# Fitting a nanobody to a rice RNA-binding domain

The surface in question is formed by two helices and their adjoining loops on the DRBM domain of Double-stranded RNA-binding protein 1 from rice (Oryza sativa subsp. japonica). It mixes leucines and phenylalanines with histidines, a lysine and an acidic tail. The binder is a 117-residue nanobody that covers it mainly with its CDR2 and CDR3 loops.

Target sequence: SYKNLLQELAQKHGFSLPVYSTTSDGSVQVPMFKSTVVFQDGSFQGEPANTKKQAEMNAARVAFQHFED

Starting nanobody: QVQLVESGGGLVQAGGSLRLSCAASGITFSLYSMAWYRQDPGKQRALVARIYRRGPTQYDDSVKGRFTISRDNAKNTVHLQMNSLKPEDTAVYYCNADRFREGLDYWGQGTQVTVSS

Here is the predicted structure of the unmutated complex.
Amino acid sequence: SYKNLLQELAQKHGFSLPVYSTTSDGSVQVPMFKSTVVFQDGSFQGEPANTKKQAEMNAARVAFQHFED
Amino acid sequence: QVQLVESGGGLVQAGGSLRLSCAASGITFSLYSMAWYRQDPGKQRALVARIYRRGPTQYDDSVKGRFTISRDNAKNTVHLQMNSLKPEDTAVYYCNADRFREGLDYWGQGTQVTVSS
Repeated sequence: SYKNLLQELAQKHGFSLPVYSTTSDGSVQVPMFKSTVVFQDGSFQGEPANTKKQAEMNAARVAFQHFED
Repeated sequence: QVQLVESGGGLVQAGGSLRLSCAASGITFSLYSMAWYRQDPGKQRALVARIYRRGPTQYDDSVKGRFTISRDNAKNTVHLQMNSLKPEDTAVYYCNADRFREGLDYWGQGTQVTVSS
């Protein structure tokens, strides 16, 4: 997963581990989450998702792609 | 056969400048993150600067503001501009090529930088 890849990249290159922050928006019927990950002096916001887990994964993907993809 | 060849090291007085170069062959250069590491006798290699394939950079705190890493994908080269050199910068400097997803990691043979007071 991108969360695992981002953590492994941090460990290999000596960064502090990624730190996730998630906000919720939306209704009980249509929950929406948006996560931001802080990594290597940058802040990366992912696409909204219906679960906190997927929102965090989306943020990790943006961060990882910024450096490696 | 992968080769990383460093050049540009030498002897310089404190306050002076050097520009290190590393020419890469045998890899698809644009897919690699490139870095400069230093090694002091009896110690492990330590990161000095890295430039990721997408452009972001990372610097050791001791060189921020003095050293600049850059890359030229058309010429398959990475450079380290070393300004305001101090005697503490004396070390062997190594070029590194890293492809994280593939677990590939290549090293040059090193170039000596010596800074006299």

All structures and binding outcomes here are computational predictions, and none has been measured. Numbering is sequential along each chain and follows no antibody scheme. Every substitution is made in the nanobody, and each design is compared with the running best, initially the starting sequence.

## R53A

In CDR2, R53 lies against the target's E68 and hydrogen bonds to its backbone. Replacing it with alanine is predicted to weaken binding greatly, and the design has no reliable docked position. The starting nanobody may depend on that hold on the acidic tail.

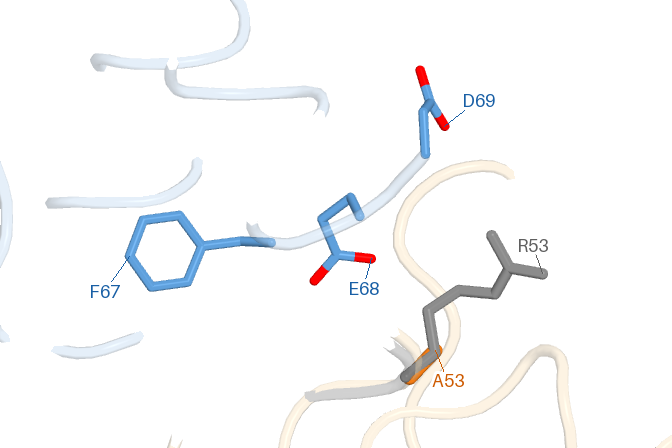
R53A, overlaid on the earlier pose near target F67, E68 and D69, with the old side chain gray, the new one orange and target residues blue. The close-ups each come from a single predicted structure, whose polar contacts are dashed; the text counts only contacts that most of the models share.

## R54M/D98E

R54 in CDR2 rests on target H66, F67 and D69 and hydrogen bonds to the backbone of Q65 and D69. D98 in CDR3 forms a salt bridge with target K12 and a hydrogen bond with H13.

Predicted affinity falls sharply, and no dependable complex emerges. Methionine cannot donate arginine's side-chain hydrogen bonds, which is a plausible cause, but the two substitutions are not separated here.

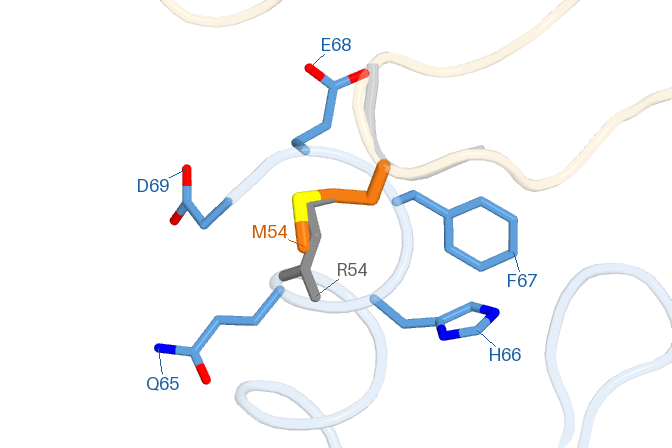
R54M, overlaid on the earlier pose beside target residues Q65 to D69.

## Y52W/R53A

Y52 in CDR2 sits against target H13, F15 and F67 and hydrogen bonds to H13, while R53 holds target E68. Changing both is expected to enhance affinity greatly, and this design becomes the running best.

W52 gives up the hydrogen bond but keeps the packing and also reaches target L9. A53 only grazes the tail. Nearby, the binder's R50 gains a hydrogen bond to H13, and R54 pairs its backbone with that of F67, although some polar contacts to H13 and D69 are lost. Since R53A alone fared poorly, tryptophan makes the difference in this setting, perhaps by covering more hydrophobic surface.

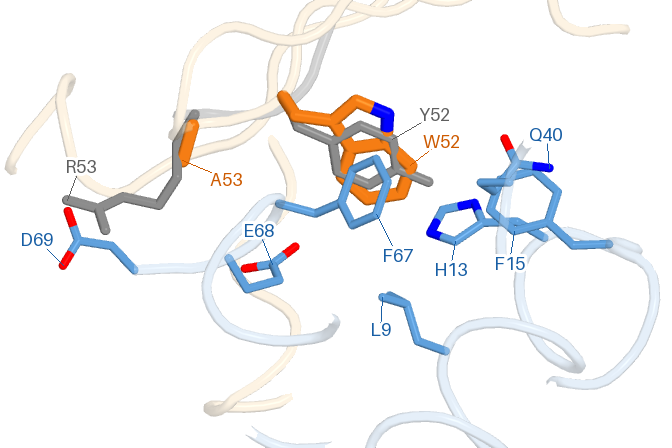
Y52W/R53A with target L9, H13, F15, F67 and E68.

## R101L

R101 in CDR3 now lies on target F64 and hydrogen bonds to Y2 and the backbone of D69. The leucine design scores above the running best and takes its place.

L101 keeps the F64 contact and adds target L5, while the binder's S33 loses its hydrogen bond to E68. Against these nonpolar helix residues, a hydrocarbon side chain probably fits better than a long, charged one.

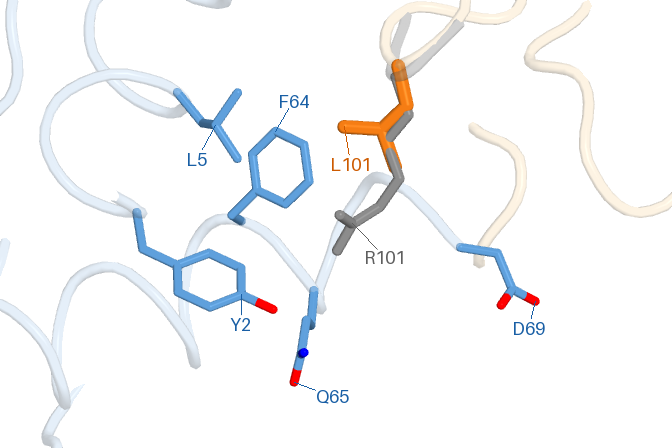
R101L with target Y2, L5, F64 and D69.

## S33D/F100H

S33 in CDR1 only brushes target E68, whereas F100 in CDR3 nestles among target E8, L9, K12 and F64. The pair is predicted to be strongly deleterious, leaving the binding mode uncertain. Aspartate could be repelled by E68, and histidine is smaller and more polar than phenylalanine. Either could be responsible.

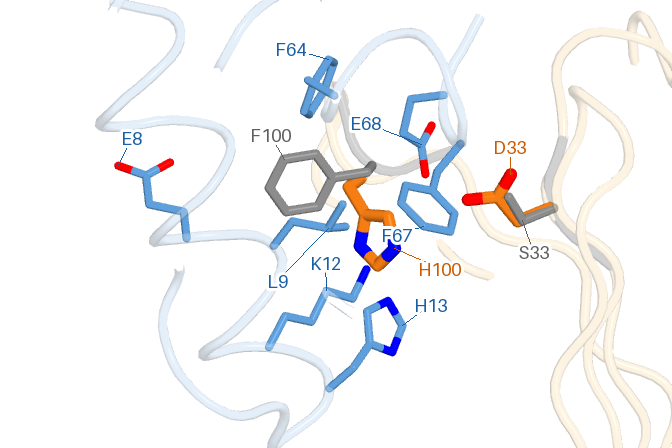
S33D/F100H, overlaid on the earlier pose near target L9, K12, F64 and E68.

## A53R/F100V

A53 makes only glancing contact with target F67 and D69, and F100 occupies its site between the helices. With arginine restored and valine replacing the ring, the design scores far below the running best and cannot be placed with confidence. Valine may be too short to fill the site, though the arginine could also contribute.

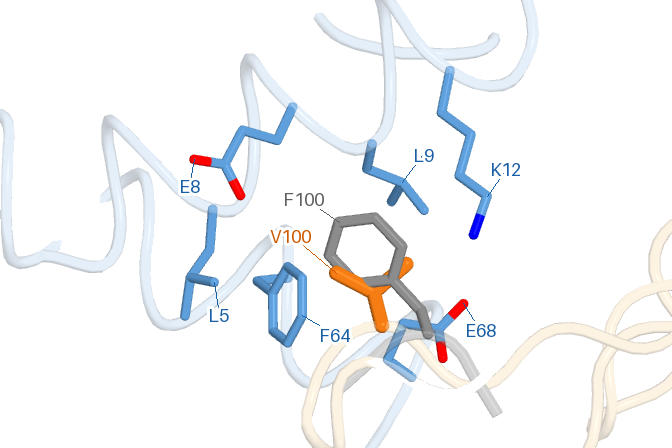
F100V with target L5, E8, L9, K12 and F64.

## R54F/R99I

R54 runs along target H66 to D69 and hydrogen bonds to the backbone of Q65 and F67. R99 in CDR3 hydrogen bonds to the backbone of target D69. Making both hydrophobic is expected to reduce affinity severely, and no trustworthy pose results. Removing two positive charges beside an acidic tail is a likely explanation.

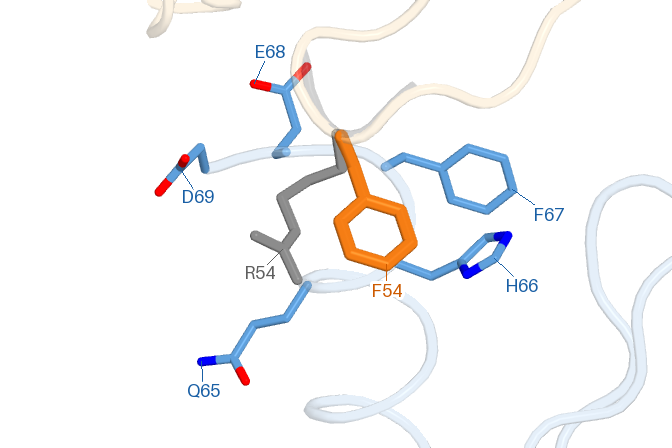
R54F, overlaid on the earlier pose along target residues Q65 to D69.

## D98E/L101V

D98 pairs with target K12 but also sits close to the like-charged E68. L101 touches target L5 and F64. Together the substitutions are predicted to strengthen binding, giving a new running best.

E98 keeps the K12 salt bridge, hydrogen bonds to H13 and no longer crowds E68. V101 contacts F64 and E68 and hydrogen bonds to the latter through its backbone. The binder's R54 and R99 gain salt bridges to D69 and E68 respectively, and F100 reaches L5. Its W52 loses contact with H13, as L31 does with D69. Better charge pairing may explain the gain, but neither substitution can be credited alone.

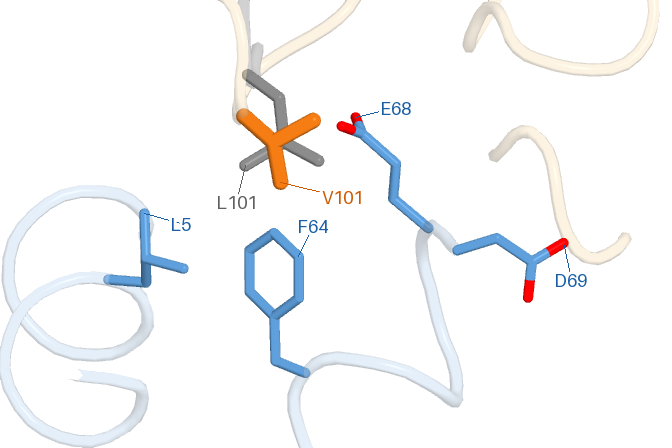
L101V with target L5, F64, E68 and D69.

## F100Q

F100 is now surrounded by target L5, E8, L9, K12 and F64, and its backbone hydrogen bonds to E68. With glutamine here, predicted affinity falls steeply and the docking becomes unreliable. This single substitution isolates the position, and suggests that a flexible amide cannot stand in for a nonpolar ring among these side chains.

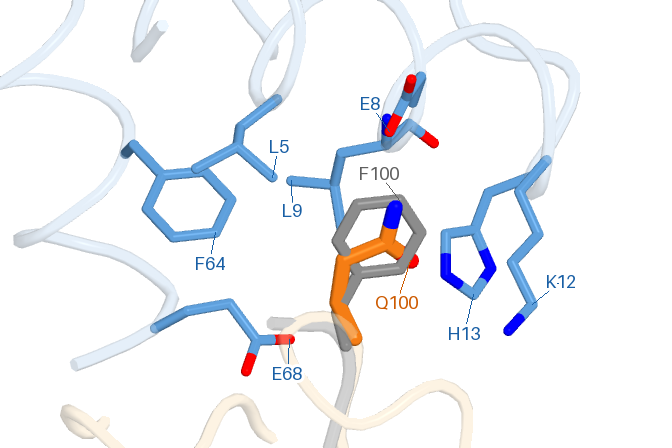
F100Q with target L5, E8, L9, K12 and F64.

## A53F/P56T

A53 makes a backbone-to-backbone hydrogen bond with target F67, and P56 in CDR2 leans on target H66 and F67. The double substitution is predicted to weaken binding substantially, with no well-defined complex. A bulky ring might disturb the backbone pairing, or losing proline might loosen the loop.

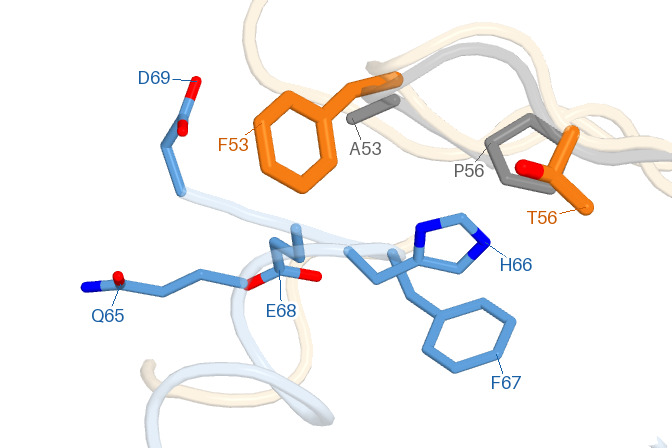
A53F/P56T, overlaid on the earlier pose near target H66, F67 and E68.

## W52Y

W52 contacts target L9, F15 and F67. Returning it to tyrosine is predicted to be roughly neutral, and the running best keeps tryptophan.

Y52 gives up L9, retains F15 and F67, and both touches and hydrogen bonds to H13. The binder's Q58 gains a hydrogen bond to the H13 backbone, while R50 loses its own bond to that residue. These trades seem to balance. Tryptophan's earlier advantage appears to depend on context, and may matter less now that CDR3 has changed.

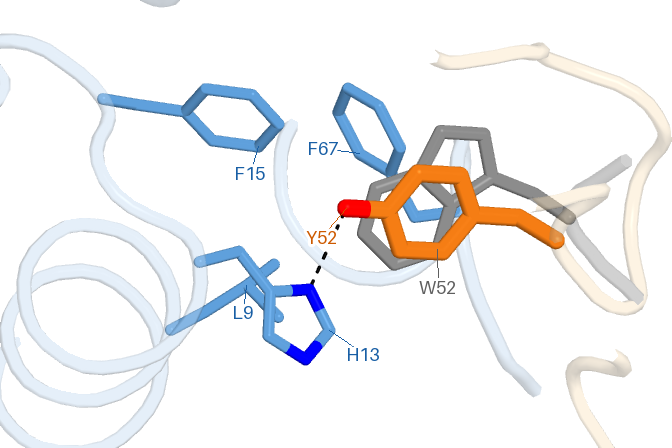
W52Y with target L9, H13, F15 and F67.

## A53R/F100I

A53 pairs with the backbone of target F67, and F100 spans the site from target L5 to F64. This design scores far below the running best and yields no convincing pose. Isoleucine is hydrophobic but lacks a broad, flat ring, so shape may matter. As with valine, the accompanying A53R prevents a clean verdict.

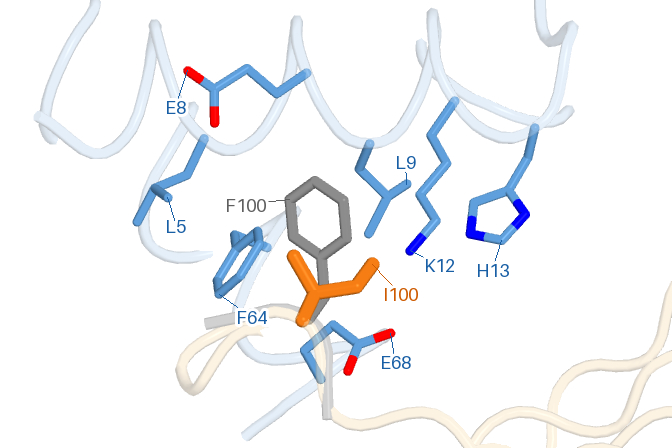
F100I with target L5, L9, K12 and F64.

## F100Y

This substitution adds just a hydroxyl to the ring that sits among target L5, E8, L9, K12 and F64. It is expected to reduce affinity greatly.

Y100 keeps all of those neighbors and the backbone bond to E68, and adds hydrogen bonds to the backbone of E8 and L9. The contacts therefore do not explain the drop. One possibility is that burying a hydroxyl against the helix costs more than its bonds repay.

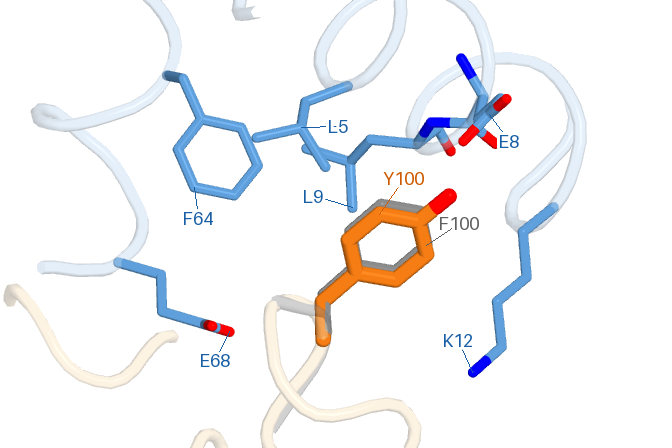
F100Y with target L5, E8, L9, K12 and F64.

## R54F

R54 still follows the target's tail and bonds to the backbone of Q65 and F67, now with a salt bridge to D69 as well. Phenylalanine alone is predicted to be highly deleterious, and the nanobody finds no credible placement. Together with the earlier designs carrying methionine or phenylalanine here, this suggests that the site needs arginine's charge and hydrogen bonding as well as its bulk.

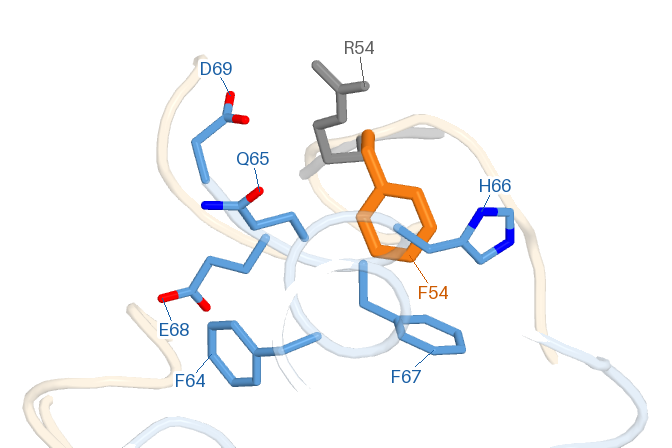
R54F, overlaid on the earlier pose beside target F64 to D69.

## R50K

R50, at the start of CDR2, lies against target H13 and hydrogen bonds to it. Lysine preserves the charge, and predicted affinity falls by a large margin.

K50 hardly reaches H13. The binder's F100 loses target L5, and both F100 and V101 lose their backbone bonds to E68. New contacts from binder L31, S33 and W52 apparently do not compensate. Arginine's flat, longer-reaching head may hold H13 in a way that also keeps CDR3 seated.

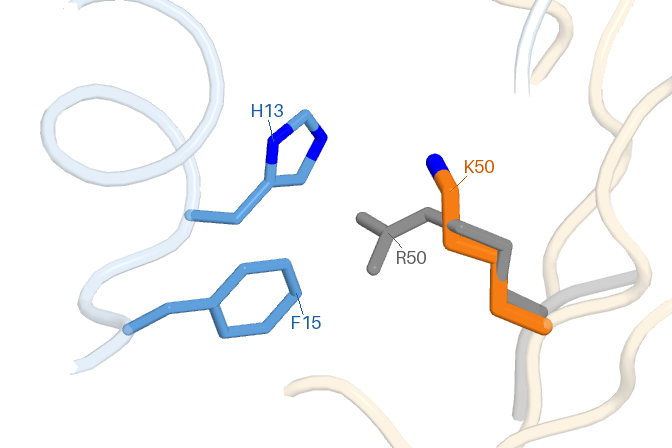
R50K with target H13 and F15.

## P56R

P56 rests on target H66 and F67. Arginine here is predicted to weaken binding markedly.

R56 keeps both contacts and adds a hydrogen bond to the backbone of target Q40, while the binder's F100 slips off L5. These small changes do not readily account for so large a loss. Proline's rigidity may help shape CDR2.

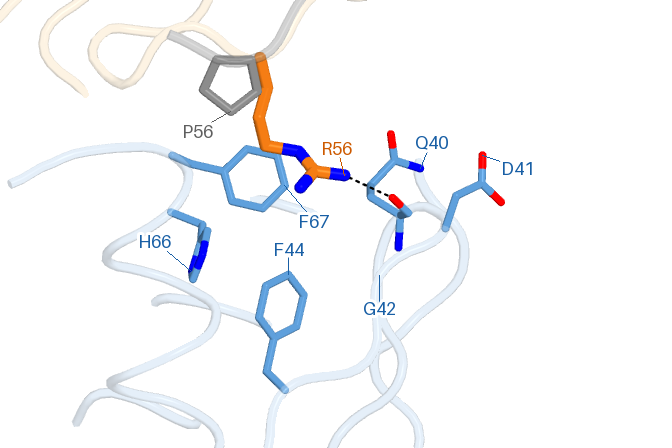
P56R with target Q40, H66 and F67.

## P56D/V101Q

P56 contacts target H66 and F67, while V101 touches target F64 and E68 and bonds to E68 through its backbone. The design scores well below the running best, a large drop with no reliable pose. Both substitutions put polar groups against aromatic rings, and aspartate adds negative charge near the acidic tail, so either may be the cause.

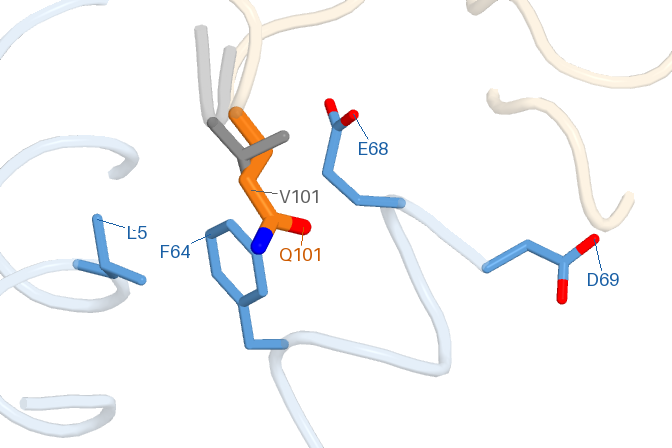
V101Q with target L5, F64, E68 and D69.

## The overall best design

The best design carries Y52W/R53A/D98E/R101V. It has a confidently modelled interface and is predicted to bind far more strongly than the starting nanobody.

Final sequence: QVQLVESGGGLVQAGGSLRLSCAASGITFSLYSMAWYRQDPGKQRALVARIWARGPTQYDDSVKGRFTISRDNAKNTVHLQMNSLKPEDTAVYYCNAERFVEGLDYWGQGTQVTVSS

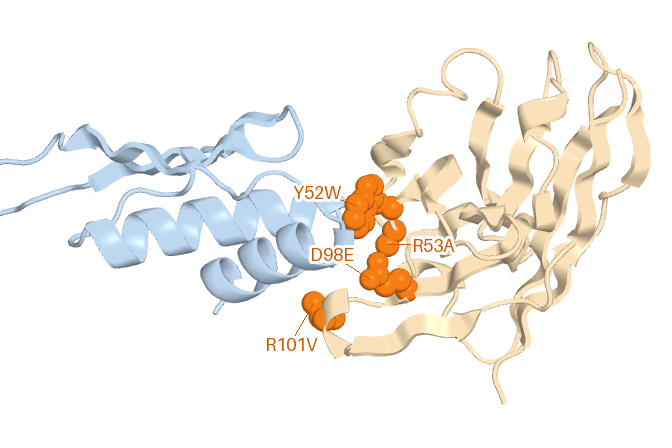
The whole final complex, with the target pale blue, the binder pale orange and the side chains that differ from the start as orange spheres.

## What this target wants from a binder

The predictions favor hydrophobic packing on the helices, flanked by matched charges. Phenylalanine at binder position 100 fills the site formed by target L5, E8, L9, K12 and F64. Beside it, a nonpolar residue at 101, valine in the best design, covers F64. In CDR2, tryptophan or tyrosine at 52 meets target F15 and F67, and proline at 56 rests on H66 and F67. Alanine at 53 works in this setting, though not as a lone change to the starting sequence.

Around that core, the models favor arginine at binder position 50 for target H13, and arginine at 54 for the tail and D69. The binder's R99 pairs with target E68, and its E98 and D105 pair with target K12, although these were not tested individually.

The clearest things to avoid are glutamine or tyrosine at 100, phenylalanine at 54, lysine at 50 and arginine at 56. Adding acidic residues near the target's tail also looks unfavorable, but that evidence comes only from paired substitutions. Even a conservative swap, or one that adds hydrogen bonds, can sharply lower predicted affinity on this surface.